# Reshaping a nanobody against eIF2B subunit alpha

The target was translation initiation factor eIF2B subunit alpha from *Caenorhabditis elegans*.

Target sequence: MVQESIISSFRGKLENDPSKSTSLATVETLLEVLDRSRATTVAEFQNELNQVVAALEKTDYSSTSIRSAADLFTRFTSLAPAALLDQEDFSQVLDLYRQRARSFIKNVRGSRAKISKCARLFFTHHMNILTHSYSKVVLETILDAHKSGYHLHVWVTESQPDASGKLVFEELKKNGVPTTLVLDSCVGYVMERIQAVLVGAEGVMETGGIINKIGTVNVCIIAKSRHVPVYVCAETIKFVREFPLNQADIPQEFKYRTSVIERNNLELEHPDVDYTAPEFLTLIITDVGAMKPEAVGEELIKMYI

Starting nanobody, numbered sequentially along the chain: QVQLQESGGGLVQAGGSLRLSCTTSGRTFSSYAFSWFRQAPGEEREFVGAISWSGGSTDYADSVKGRFTISRDNAKNTFYLQMNSLKTEDTAVYYCAADTRYYVGEFLDSTEYDYWGQGTQVTVSS

All structures and binding outcomes here were predicted by modeling and scoring the interface, not measured.

## The CDR3 loop

Round 1 made p.Val104Ser/p.Glu106Asp in the binder's CDR3, adding a hydroxyl and shortening an acid. The starting design had no reliable binding pose, so neither old residue had assignable contacts. The predicted effect was neutral, and the start remained the parent, the design on which changes were built.

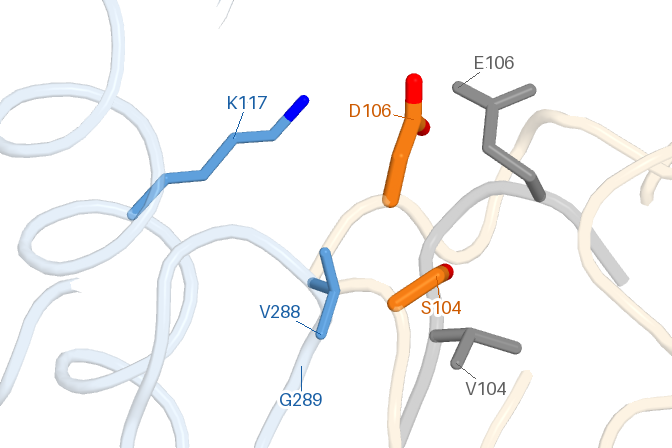
Binder changes p.Val104Ser/p.Glu106Asp, with old side chains in gray, new ones in orange, and target Lys117, Val288 and Gly289 in blue. Throughout, dashed lines are the polar contacts of just the one model drawn; only those that persist from model to model count as bonds in the text.

Round 2 tried p.Thr100Asp/p.Tyr102Trp, placing an acid and a larger ring at two other positions without known partners. It scored just as poorly, and no convincing complex emerged.

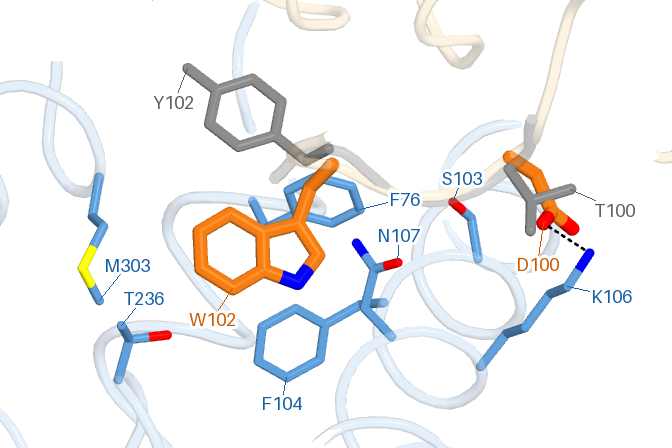
Changes p.Thr100Asp/p.Tyr102Trp, with the parent overlaid on the variant's pose, near target Phe76, Phe104 and Lys106.

Round 3 made the unplaced loop more polar with p.Val104Ser/p.Phe107Tyr. Predicted affinity stayed equally low, and the binder's position remained uncertain.

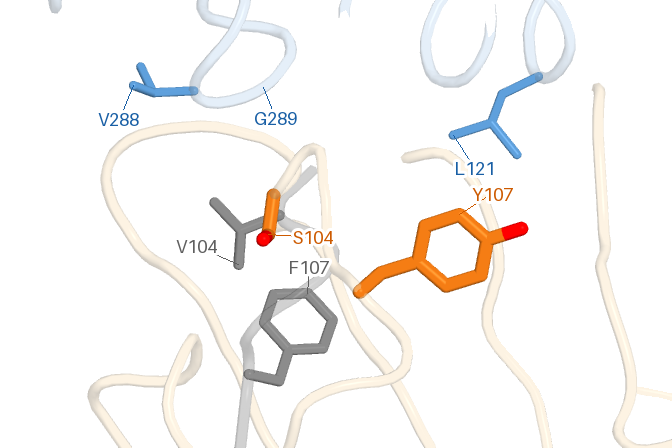
Changes p.Val104Ser/p.Phe107Tyr with target Leu121, Val288 and Gly289.

Round 4 introduced p.Thr100Arg/p.Tyr102Phe, adding a positive charge and removing a hydroxyl where no contacts were established. Predicted affinity increased greatly, and this became the parent. Binder Arg100 formed a salt bridge with target Glu298 and rested against Ala295 in the same helix. Binder Phe102 lay against target Leu121 and Phe122, its backbone hydrogen-bonded to that of target Ala290. A charge pair beside a hydrophobic contact plausibly anchored the loop, though neither change was tested alone.

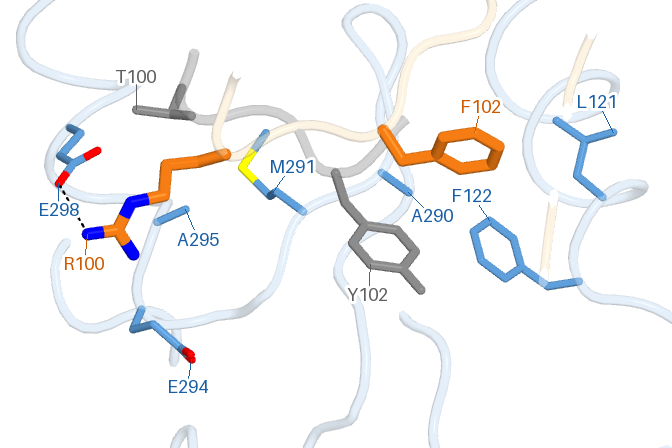
Changes p.Thr100Arg/p.Tyr102Phe with target Leu121, Phe122, Ala290 and Glu298.

## Around target Leu121 and Glu298

Round 5 applied p.Arg100Tyr/p.Phe102Tyr/p.Val104Ser, replacing the salt-bridging arginine, the ring against target Leu121 and Phe122, and a valine that grazed Leu121. The score was about level, so the parent stayed. Binder Tyr100 lay along target Met291, Ala295, Glu298, Glu299 and Lys302, with a hydrogen bond to Glu299. This broader contact may have compensated for the lost salt bridge. Binder Tyr102 kept its backbone bond but lost target Phe122, and both it and Ser104 met target Leu121.

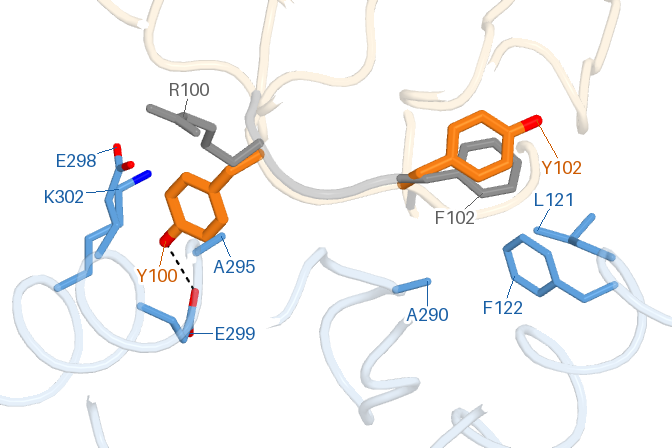
Changes p.Arg100Tyr/p.Phe102Tyr with target Leu121, Phe122, Glu298 and Glu299.

Round 6 altered the same three residues and their contacts through p.Arg100Thr/p.Phe102Tyr/p.Val104Thr. The result was far inferior by the score, with no dependable pose. It amounted to the starting sequence with threonine at 104, which apparently could not stand in for the Arg100 and Phe102 pair.

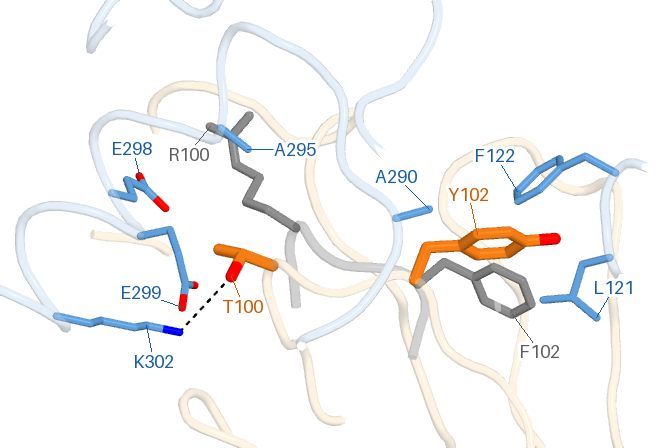
Changes p.Arg100Thr/p.Phe102Tyr with target Leu121, Phe122, Ala295 and Glu298.

Round 7 tested p.Trp53Tyr/p.Glu106Asp. In CDR2, Trp53 had covered target Leu283, Ala290, Met291 and Lys292, while binder Glu106 had paired with target Lys117. The predicted effect was strongly negative, and the binder could no longer be placed reliably. A smaller ring may have covered too little surface, or the shorter acid may have fallen short of the lysine.

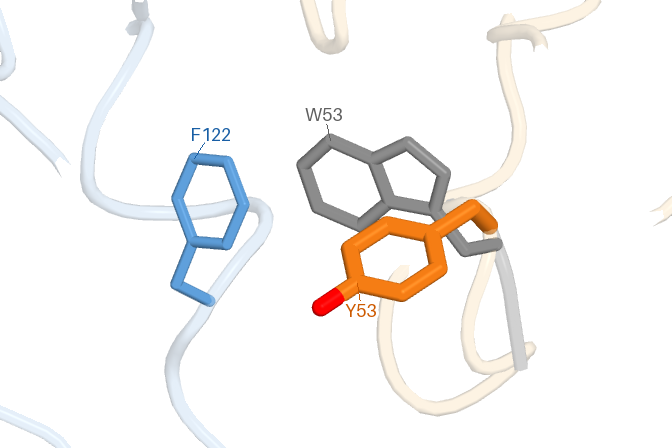
Change p.Trp53Tyr, with the parent overlaid on the variant's pose, beside target Phe122.

Round 8 used p.Arg100Thr/p.Phe102Tyr/p.Val104Leu, again replacing the residues facing target Glu298, Phe122 and Leu121. Predicted affinity decreased sharply, leaving no trustworthy contacts. A larger hydrophobic side chain at 104 seemed insufficient in what was otherwise the starting sequence.

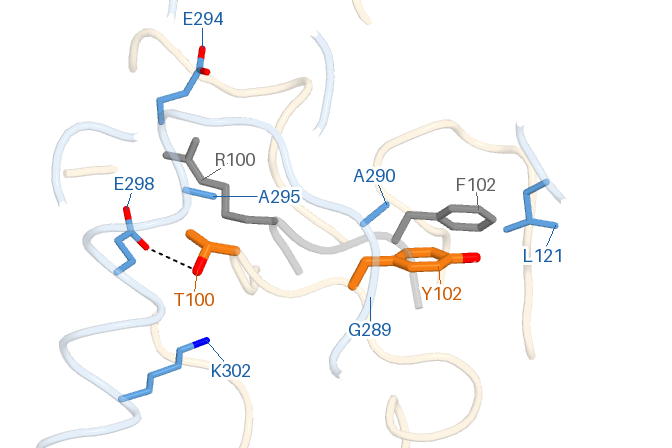
Changes p.Arg100Thr/p.Phe102Tyr with target Leu121, Ala290 and Glu298.

Round 9 combined p.Trp53Asp/p.Arg100Asn/p.Arg101Val/p.Val104Leu. Besides the tryptophan's patch, the bridge to target Glu298 and the light touch on Leu121, this involved binder Arg101, which had contacted target Val288 and Met291 and paired with Glu299, close to the like-charged Lys302. The set was computed to be highly unfavorable, and the pose became uncertain. Removing a large ring and both arginines probably stripped away packing and charge pairing together.

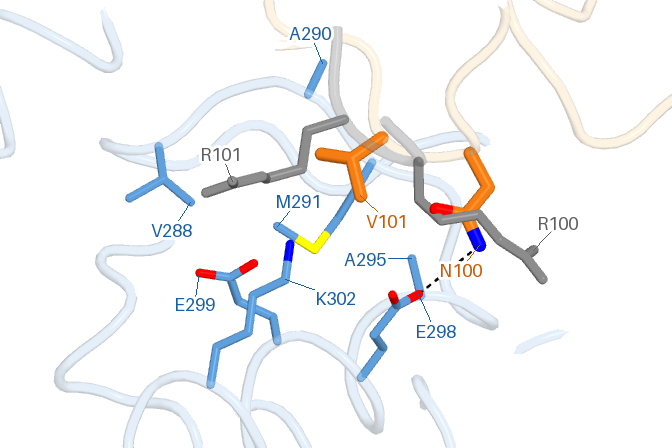
Changes p.Arg100Asn/p.Arg101Val with target Val288, Met291, Glu298 and Glu299.

## The middle of CDR3 and its neighbors

Round 10 made p.Arg100Thr/p.Phe102Tyr/p.Tyr103Phe/p.Val104Pro. Alongside the trio facing target Glu298, Phe122 and Leu121, it replaced binder Tyr103, which had leaned on target Val288 and Gly289. The design was superior by the score and became the parent.

Binder Pro104 sat against target Cys118 and Leu121, and Tyr102 retained the phenylalanine's contacts. Binder Thr100 and Phe103 only brushed the target, and Arg101 lost its packing with target Val288. Because the same reversions at 100 and 102 had fared badly in rounds 6 and 8, the gain pointed to Phe103 and Pro104 together. Proline restricts the backbone and may have held the loop in a suitable shape.

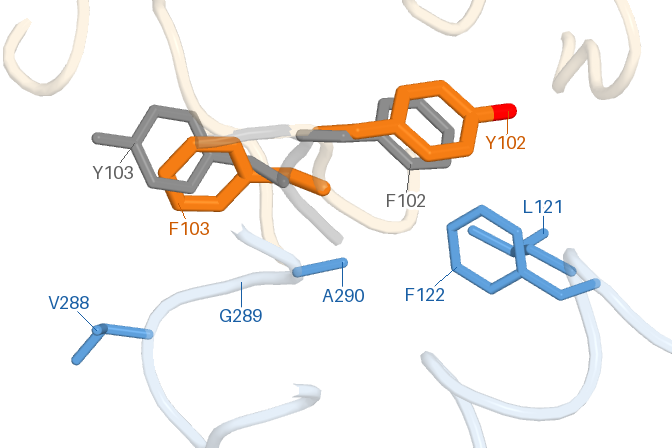
Changes p.Phe102Tyr/p.Tyr103Phe with target Leu121, Phe122, Val288 and Gly289.

Round 11 tried p.Ser54Tyr/p.Tyr102Phe/p.Phe107Trp. Ser54 in CDR2 had lacked a consistent partner, binder Tyr102 had met target Leu121 and Phe122, and binder Phe107 had rested on target Lys114 and Lys117. The predicted effect was probably negative, so the parent stayed.

Binder Tyr54 hydrogen-bonded to target Lys292, binder Phe102 preserved the old contacts, and binder Trp107 spanned target Lys114 and Asp287 through Gly289. Binder Arg101 also gained packing. However, binder Ser57 lost a hydrogen bond to the backbone of target Leu121, and binder Asp99 approached the similarly charged target Glu299. Those costs may have outweighed the added contact.

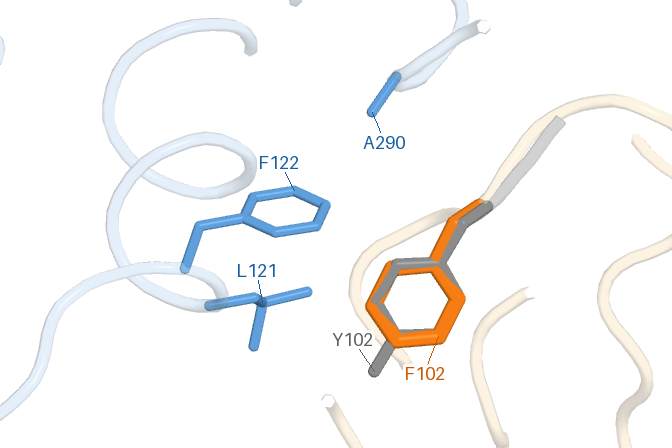
Change p.Tyr102Phe with target Leu121, Phe122 and Ala290.

Round 12 introduced p.Thr100Ile/p.Phe103Tyr/p.Pro104Ser, replacing two lightly touching residues and the proline against target Cys118 and Leu121. Predicted affinity decreased steeply, and no credible pose remained. Tyr103 and Ser104 had been tolerated beside Tyr100 in round 5, so the loop may have needed either a well-attached residue at 100 or the Phe103 and Pro104 pair.

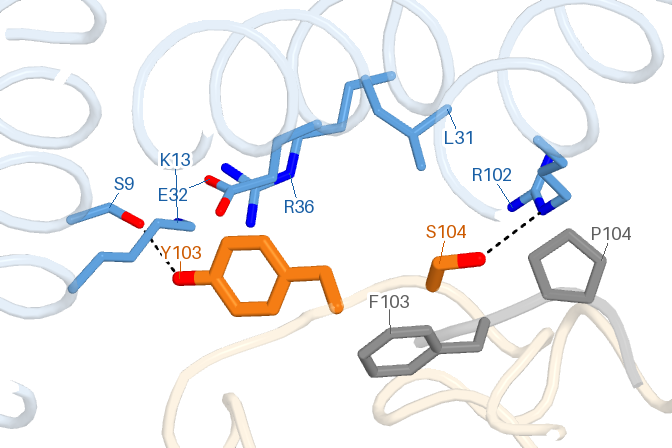
Changes p.Phe103Tyr/p.Pro104Ser, with the parent overlaid on the variant's pose, near target Lys13, Leu31 and Glu32.

Round 13 applied p.Thr58Ile/p.Phe103Tyr/p.Pro104Ser, exchanging the same pair near target Leu121 along with a CDR2 threonine that had no lasting contact. It was computed to be strongly unfavorable, again without a settled pose. The changes shared with round 12 were the likeliest cause.

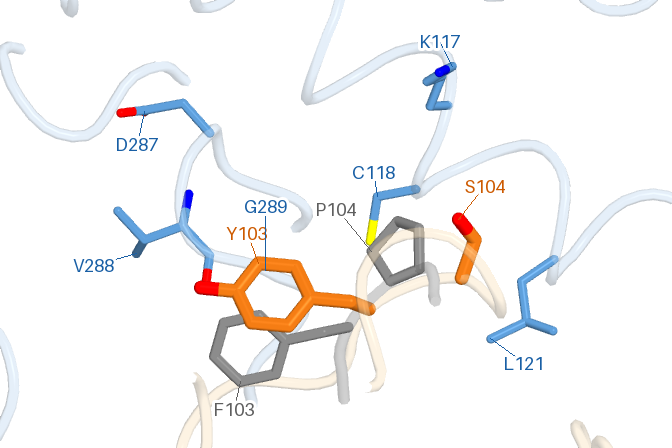
Changes p.Phe103Tyr/p.Pro104Ser with target Cys118, Leu121 and Val288.

## CDR1 and the wider CDR3 surface

Round 14 tested p.Arg27Phe/p.Thr100Arg/p.Phe107Trp. Arg27 in CDR1 had no regular partner, binder Thr100 had skimmed target Ala290, Met291 and Ala295, and binder Phe107 had lain on target Lys114 and Lys117. The predicted effect was positive, and all three changes were carried forward.

Binder Arg100 restored the bridge to target Glu298, while binder Trp107 reached from target Lys114 and Cys118 to the loop at Asp287, Val288 and Gly289. These gains apparently outweighed losing the bridge from binder Arg101 to target Glu299 and bringing binder Asp114 near target Glu298. Binder Phe27 remained unengaged, so contacts could not explain any contribution from it. Tryptophan had also appeared in round 11, and its individual value stayed unresolved.

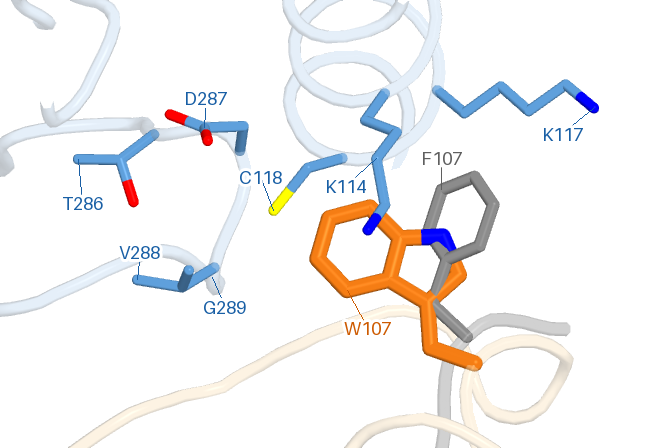
Change p.Phe107Trp with target Lys114, Cys118, Asp287, Val288 and Gly289.

Round 15 moved a hydroxyl between neighboring rings with p.Tyr102Phe/p.Phe103Tyr. Binder Tyr102 had engaged target Leu121, Phe122 and Ala290, and binder Phe103 had settled on target Gly289. The variant was inferior by the score and was set aside. Both rings kept their contacts, offering no local explanation. Elsewhere, binder Arg101 regained target Glu299 but lost its packing with Met291 and its hydrogen bond to the Val288 backbone, while binder Ser30 lost its bond to target Lys292. A subtle shift in fit may have been responsible.

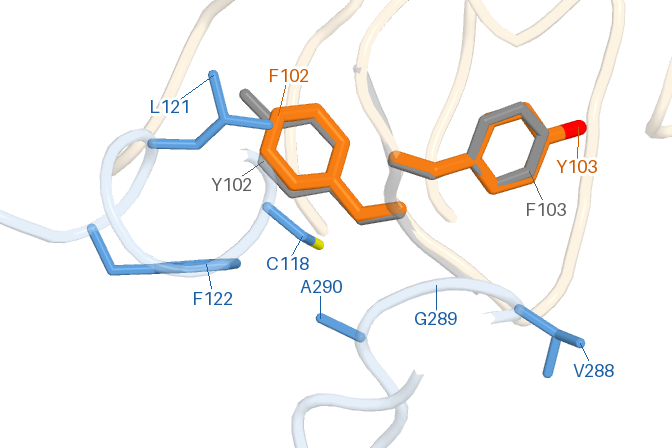
Changes p.Tyr102Phe/p.Phe103Tyr with target Leu121, Phe122, Gly289 and Ala290.

## The whole interface

The best design came from round 14 and carried p.Arg27Phe/p.Thr100Arg/p.Tyr103Phe/p.Val104Pro/p.Phe107Trp. It was far superior to the start by the score, with moderate confidence in its modeled interface.

Final sequence: QVQLQESGGGLVQAGGSLRLSCTTSGFTFSSYAFSWFRQAPGEEREFVGAISWSGGSTDYADSVKGRFTISRDNAKNTFYLQMNSLKTEDTAVYYCAADRRYFPGEWLDSTEYDYWGQGTQVTVSS

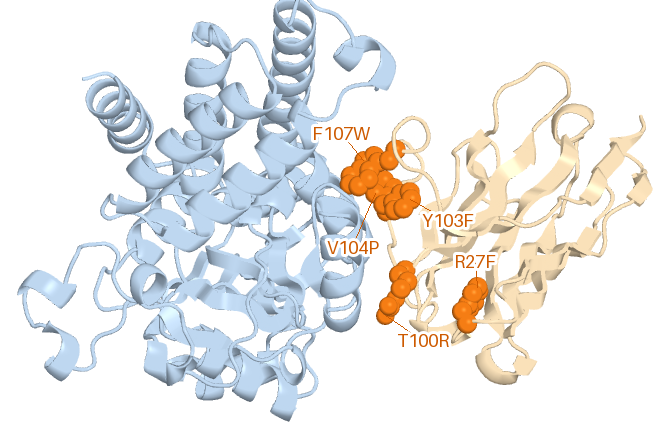
The final complex, with the target in pale blue, the binder in pale orange, and side chains differing from the start as orange spheres.

The predictions favored aromatic coverage of target Leu121, Phe122 and the loop around Ala290. That meant keeping binder Trp53 and a ring at 102, where tyrosine and phenylalanine both supported the backbone hydrogen bond. They also favored binder Phe103 with Pro104, the proline lying against target Cys118 and Leu121. Binder Trp107 linked the target's helix and loop, though it was only tested in combination.

Toward the acidic helix bearing target Glu298 and Glu299, the predictions favored a long side chain with a polar end at binder position 100, either arginine or, in one combination, tyrosine. The neighboring Arg101 held target Val288 and Met291. The models argued against combinations that shrank binder Trp53, or that left a short side chain at 100 without Phe103 and Pro104. Extra contacts seemed a poor trade when hydrogen bonds to the target's backbone were lost elsewhere.